The target is a DUF1540 domain-containing protein from Eubacteriales.

Target sequence: MTQVNCAVKGCSYNHNEICYAKRVAIGGKGSTEIKGTCCGTFLNEDVYSNLAEHTDYLSPCDAVTCTVAICRYNAENLCQLQAIQVSGAEETSLYTQTDCLSFKKQQ

Starting minibinder sequence: NMIYNRMMGYSDYYHDKADEYRKKGNEKLAEVLDMEGDIVLDLTMMAAEEEDPELEQYVLKGIKKEKKIVLDYVKKNQ

The two are predicted to dock like this:
């Protein structure tokens, strides 16, 4: 079970900087640094409204998948951390403008 | 459920488009399209679990709007 702390207030799943998508998929296959990672689960609030504020339909994240193979916390495409931090541009309209700040390159 | 099937159709469409770009060797756009397909699938499952027709209609409207944004991104980046 991995909690997702999220600074992307423009995401429909964000409520009080906690992610309410049941599963989060971190993308950026082939990336070697934070800037290449992203939250592929991002929903644009301008399109979907803030779904997390209507939380009767949503629950906190319980699993994070990840395609970034060189992250030290990635085991078989599952994040092994108990919590991660996601951030993004001030005006995020697509998932490519987000990042997983918890990424650490294997050494 | 007709709305459910429509939402699933959008998910399948994105996954099929991802396969097309993957075959062309464009792994980055294939990943974008796979993720959009997965997003739509998750929304479909959420709406189905809540058994709320108003939520289903709302989610479908959002999926339709988002398609234009996604396809514009793909067009600009191919």
């Amino acid at each position: 079970m991995t909690q997702v702390n999220c600074a992307v207030k423009g995401c429909s799943y964000n409520h009080n900087e906690i992610c309410y998508a049941k599963r989060v998929a971190i993308g950026g296959k082939g990336s070697t640094e934070i800037k290449g990672t992203c939250c592929g689960t991002f929903l644009n609030e301008d399109v979907y409204s803030n779904l997390a504020e209507h939380t009767d339909y949503l629950s906190p994240c319980d699993a994070v998948t990840c395609t970034v193979a060189i992250c030290r916390y990635n085991a078989e495409n599952l994040c092994q951390l108990q919590a991660i931090q996601v951030s993004g541009a001030e005006e995020t309209s697509l998932y490519t403008q987000t990042d997983c700040l918890s990424f650490k390159k294997q050494q | 459920n007709m709305i459910y099937n429509r939402m699933m159709g959008y998910s399948d469409y994105y996954h099929d488009k991802a396969d097309e770009y993957r075959k062309k060797g464009n792994e980055k756009l294939a990943e974008v399209l796979d993720m959009e397909g997965d997003i739509v699938l998750d929304l479909t499952m959420m709406a189905a679990e809540e058994e709320d027709p108003e939520l289903e209609q709302y989610v479908l409207k959002g999926i339709k709007k988002e398609k234009k944004i996604v396809l514009d991104y793909v067009k600009k980046n191919q």

All structures and changes in binding described here come from computational prediction, not from experiment.

## Round 1: I63→E

Binder I63, in helix 3, only grazes target Y48. With glutamate there, predicted binding is about unchanged, and the starting design remains the current lead. E63 is just as peripheral, and although binder G62 and E66 lose their hydrogen bonds to Y48, those bonds seem to count for little here.

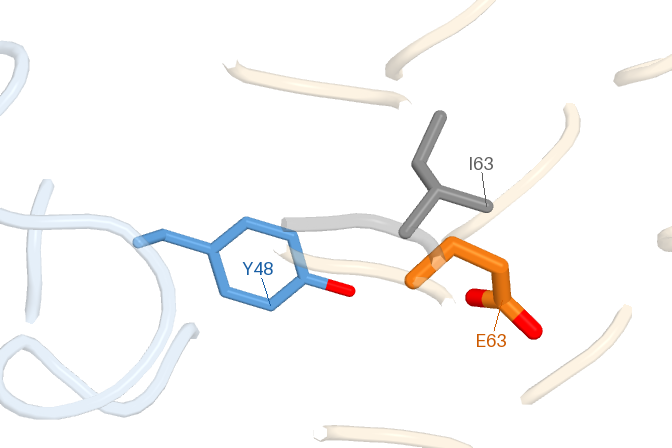
I63→E beside target Y48, with the old side chain gray, the new one orange and target residues blue. In every panel, a dashed line is a polar contact in that particular model; the text counts only contacts that most of the models share.

## Round 2: V32→L

Binder V32, in helix 2, rests against target Y95. The leucine variant is a better predicted binder and becomes the current lead. L32 keeps that contact, adds a backbone hydrogen bond to Y95 and reaches target T96, suggesting a closer fit against this loop.

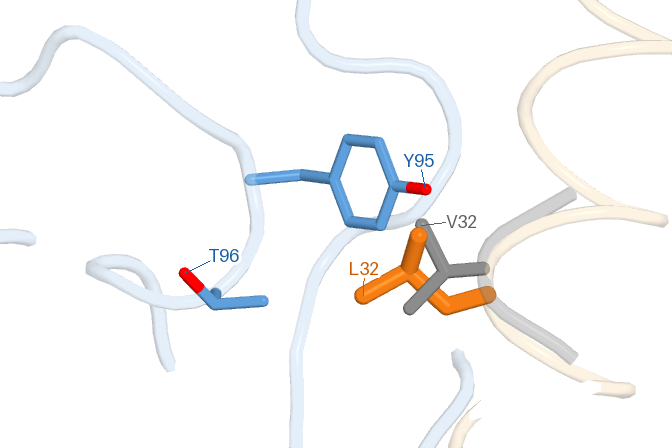
V32→L with target Y95 and T96.

## Round 3: E31→K/I39→V

In helix 2, binder E31 lies along target G27–K29, hydrogen bonding to the backbone of G28 and K29 and to T67. Binder I39 touches target G40, T41 and Y95. The pair is computed to be strongly unfavorable and is dropped. The binder can no longer be placed reliably. Lysine cannot accept hydrogen bonds as glutamate does, a plausible cause, though the shorter valine may contribute.

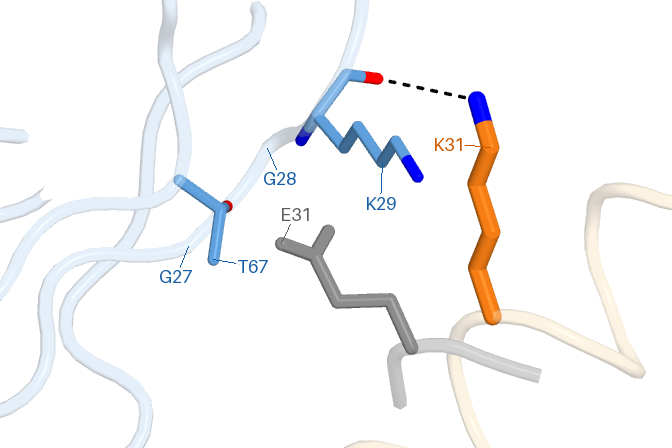
E31→K with target G27, G28, K29 and T67.

## Round 4: L43→K/E66→L

Binder L43, in helix 2, contacts the target's L43 and Y48, while binder E66, in helix 3, leans on Y48 and hydrogen bonds to it. Predicted binding is reduced, and neither change is kept. The modelled arrangement is too uncertain to assign contacts. A charge among nonpolar groups may be costly, but the two effects cannot be separated.

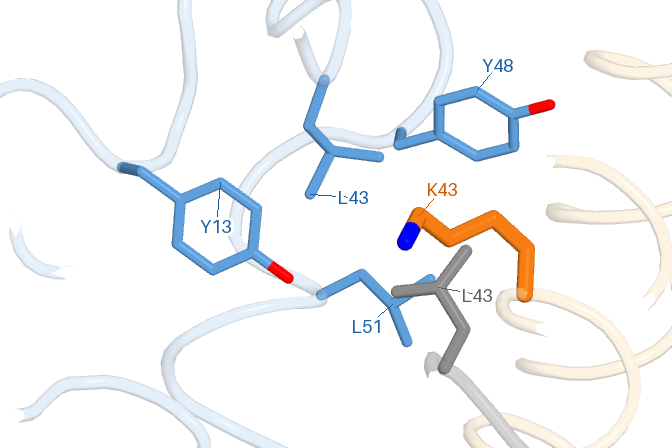
Binder L43→K with target Y13, L43, Y48 and L51.

## Round 5: E31→Q

Binder E31, with its hydrogen bonds to target G28, K29 and T67, now changes alone to a neutral residue of similar shape. This is predicted to weaken binding greatly, so E31 stays. No dependable binding mode emerges. The loop probably needs the carboxylate itself, which suits backbone NH groups and the nearby positive charge of K29.

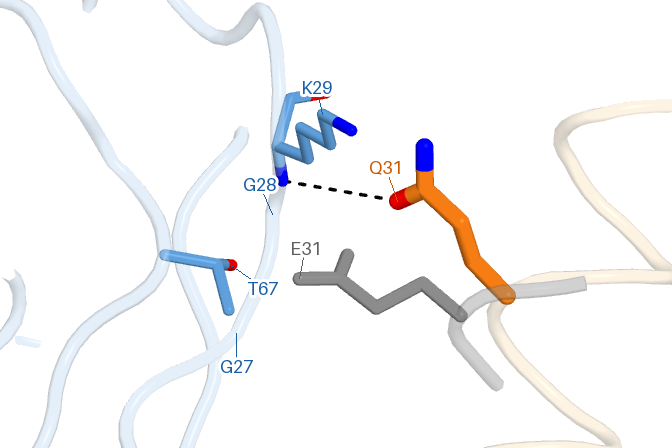
E31→Q with target G27, G28, K29 and T67.

## Round 6: L32→F/I39→R

Binder L32 sits on target Y95 and T96, and binder I39 on target G40, T41 and Y95. The calculation is roughly indifferent to the pair, and the current lead stands. F32 additionally reaches target L94, and R39 hydrogen bonds to the backbone of target G40 and F42. Binder E31 loses its hold on target G27 and G28, however, so gains and losses may cancel.

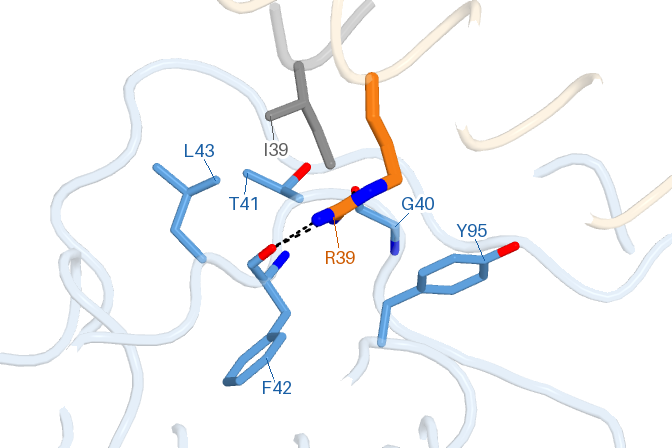
I39→R with target G40, T41, F42, L43 and Y95.

## Round 7: L33→F

Binder L33, in helix 2, only brushes target Y95. Predicted binding is essentially unchanged, and leucine is retained. F33 makes no lasting contact, so the position probably lies too far to the side for extra bulk to help.

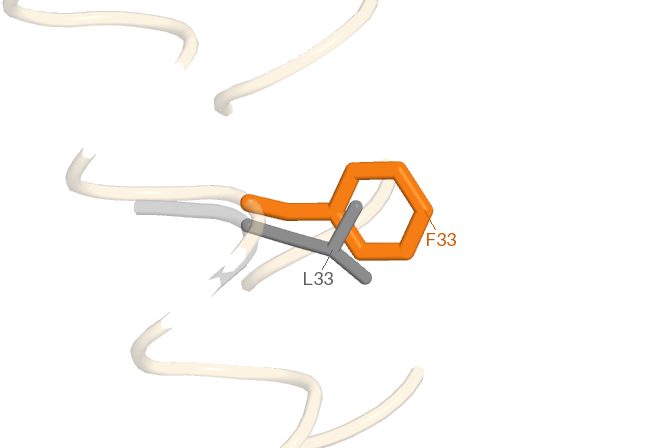
L33→F, with no target residue near enough to draw.

## Round 8: E66→M

Binder E66 meets target Y48 through both packing and a hydrogen bond. Methionine is strongly favored by the calculation and enters the current lead. M66 gives up the hydrogen bond but touches target N44 and V47 as well as Y48. A long, flexible, nonpolar side chain likely fills this site without the cost of stripping water from a charge.

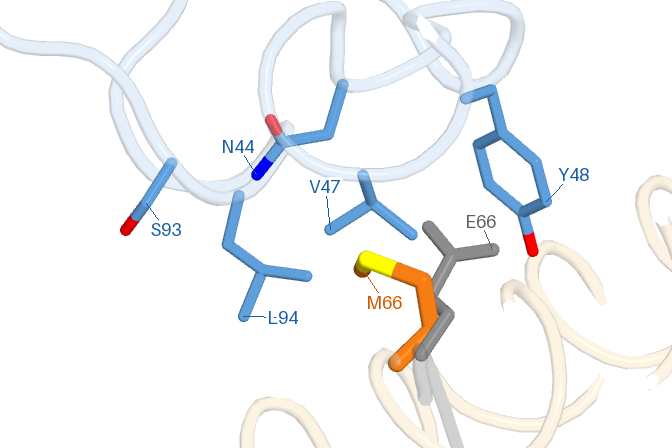
E66→M with target N44, V47, Y48, S93 and L94.

## Round 9: L32→F/M46→R

Binder L32 contacts target Y95 and T96, while M46, farther along helix 2, lies against target L51 and Y57. The variant is a much poorer predicted binder and is set aside. F32 again adds target L94, and R46 shifts to target T55 and a salt bridge with D56. Since F32 is tolerated in round 6, albeit with another partner, the likelier cause is lost hydrophobic packing at position 46.

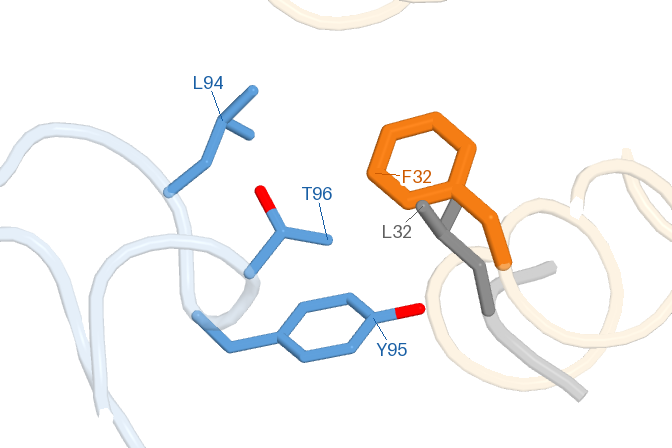
L32→F with target L94, Y95 and T96.

## Round 10: I39→M/Q57→K

In the current lead, binder I39 only skims target G40, F42 and L43, and binder Q57, in helix 3, has no stable partner on the target. Predicted binding is improved, and both changes carry forward. M39 settles against target T41 and L43, while K57 stays unengaged. Methionine's reach is the more apparent explanation, though it is not tested alone.

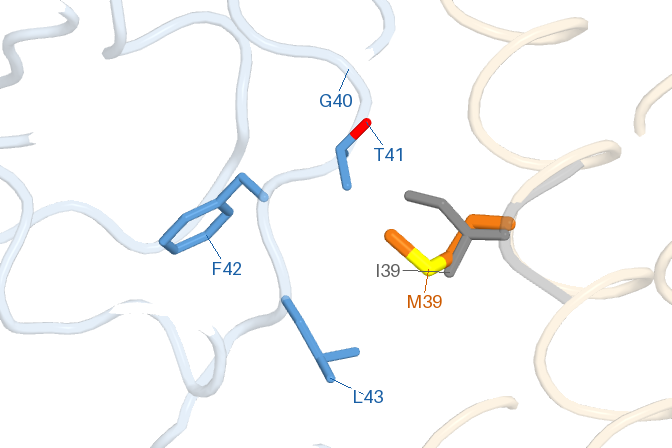
I39→M with target G40, T41, F42 and L43.

## Round 11: E36→W/I69→N

Binder E36, in helix 2, lightly touches target Y95, and binder I69, in helix 3, presses on target L94. Together the changes are heavily disfavored by the calculation and are discarded. The prediction settles on no clear complex. Tryptophan may crowd the interface, asparagine may spoil a nonpolar contact, or both.

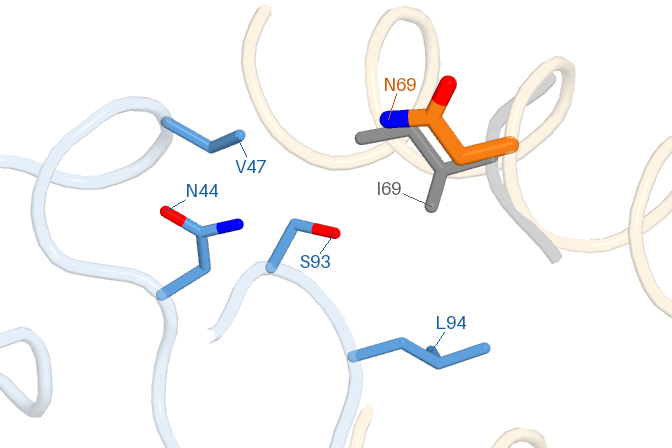
I69→N, overlaid on the earlier design's pose, with target N44, V47, S93 and L94.

## Round 12: M35→R

Binder M35, in helix 2, covers target A25, G27 and G40. Arginine is predicted to weaken binding sharply, so methionine stays. R35 touches target G40 and Y95 but not A25 or G27, and binder E31 loses its packing against target G27 and K29. This surface of small residues seems ill suited to a bulky charged group.

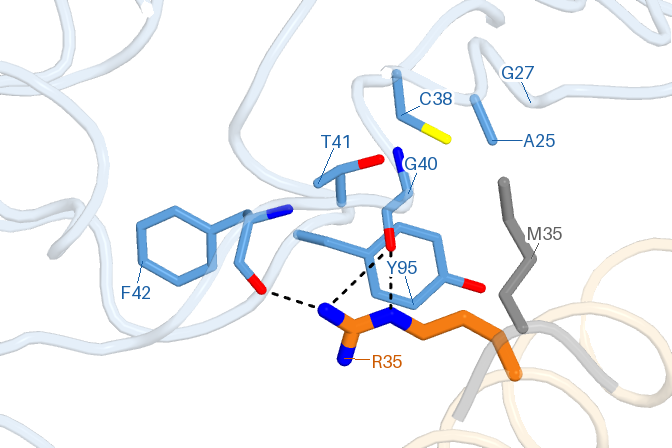
M35→R with target A25, G27, C38, G40, T41, F42 and Y95.

## Round 13: M66→L

Binder M66 spans target N44, V47 and Y48. With leucine, predicted binding is greatly reduced, and the current lead holds. L66 retains only Y48, while binder M39 and I69 lose target T41 and L94, respectively. Hydrophobicity alone appears insufficient, and the site probably rewards methionine's longer, unbranched shape.

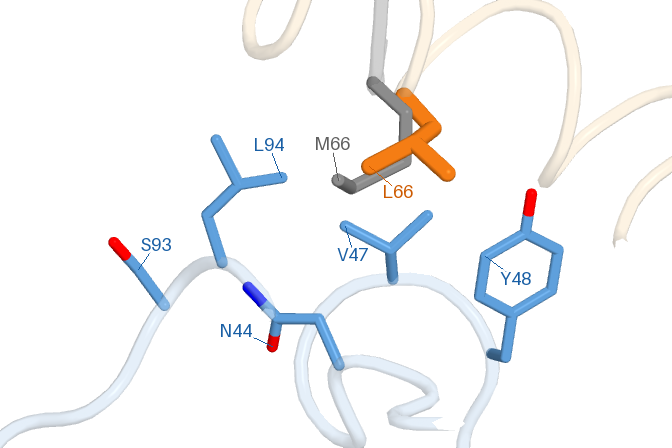
M66→L with target N44, V47, Y48, S93 and L94.

## Round 14: E27→Q

Binder E27, early in helix 2, makes only glancing contact with target K29. The change is computed to be unfavorable and is not adopted. Q27 has no persistent target contact. Lost attraction to the lysine could explain this, since opposite charges interact without close packing.

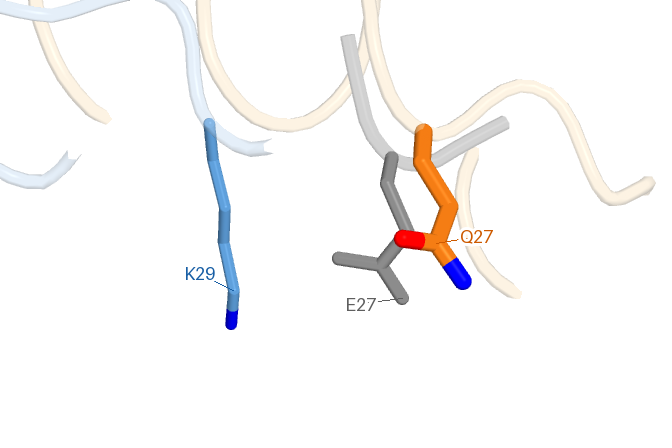
E27→Q with target K29.

## Round 15: T44→S/A47→V

Neither T44 nor A47, both in binder helix 2, consistently touches the target. The pair is predicted to strengthen binding and joins the current lead. S44 and V47 are no more engaged, and binder L43 loses contact with target L43. The contacts do not explain the gain.

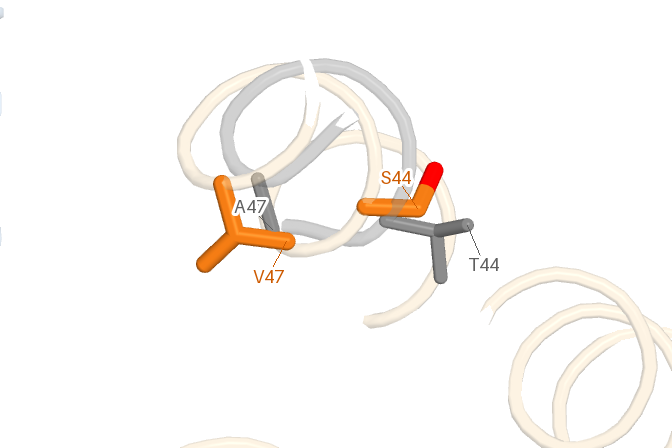
T44→S/A47→V, with no target residue close enough to show.

## Round 16: R6→E/L32→V

Binder R6, in helix 1, makes no regular target contact, while binder L32 lies on target Y95 and T96. Predicted binding is about the same, so neither change is taken up. E6 remains off the interface, and V32 keeps leucine's contacts, including the backbone hydrogen bond. Leucine's earlier advantage may therefore depend on the surrounding design, unless E6 masks a loss.

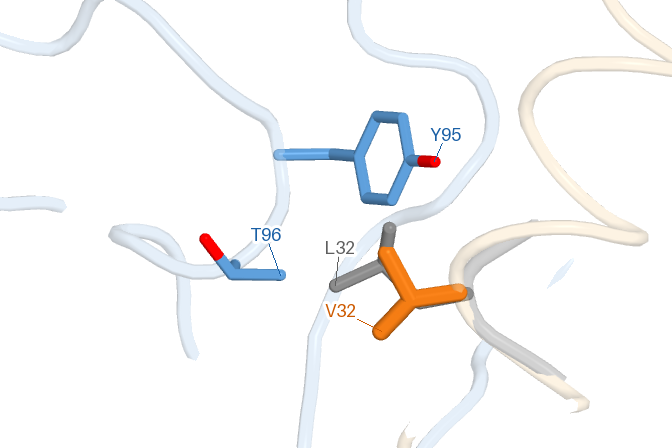
L32→V with target Y95 and T96.

## The final design and what the target wants

The best design comes from round 15. It carries V32→L/I39→M/T44→S/A47→V/Q57→K/E66→M and is a far better predicted binder than the start, with a confidently modelled interface.

Final sequence: NMIYNRMMGYSDYYHDKADEYRKKGNEKLAELLDMEGDMVLDLSMMVAEEEDPELEKYVLKGIKKMKKIVLDYVKKNQ

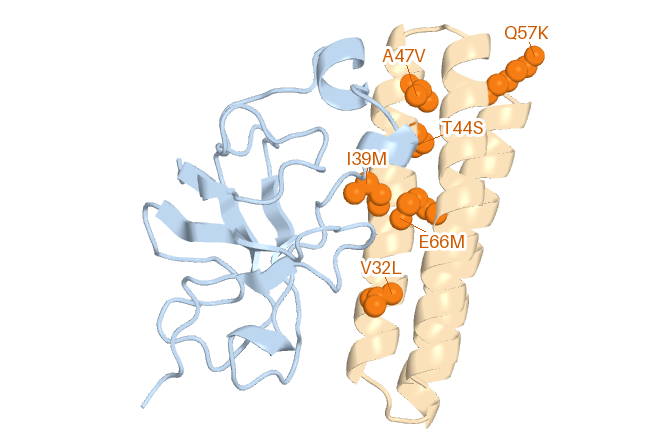
The whole final complex, with the target pale blue, the binder pale orange and side chains that differ from the start as orange spheres.

The predictions favor a largely nonpolar face on binder helices 2 and 3, with an acidic anchor at one end. That anchor is E31, hydrogen bonded to target G28, K29 and T67, and probably helped by the charge of binder E27. Along helix 2, they favor a hydrophobic residue at 32 against target Y95 and T96, with some latitude in size. Methionines suit position 35 over target G27 and G40, position 39 against target T41 and L43, and position 46 against target L51 and Y57, although the evidence for the last two comes from paired changes.

On helix 3, the clearest preference is methionine at 66, reaching target N44, V47 and Y48. Binder L43, Y58, G62 and I63 also surround target Y48, while binder I69 and Y73 cover target L94, though the importance of most of these is not tested singly.

The predictions disfavor removing the charge at binder position 27 or 31, arginine at 35, and leucine or glutamate in place of M66. Paired changes also cast doubt on tryptophan at 36 and on charged or polar residues at 43, 46 and 69. In these models, extra hydrogen bonds or a salt bridge are no dependable substitute for well-fitted nonpolar contact.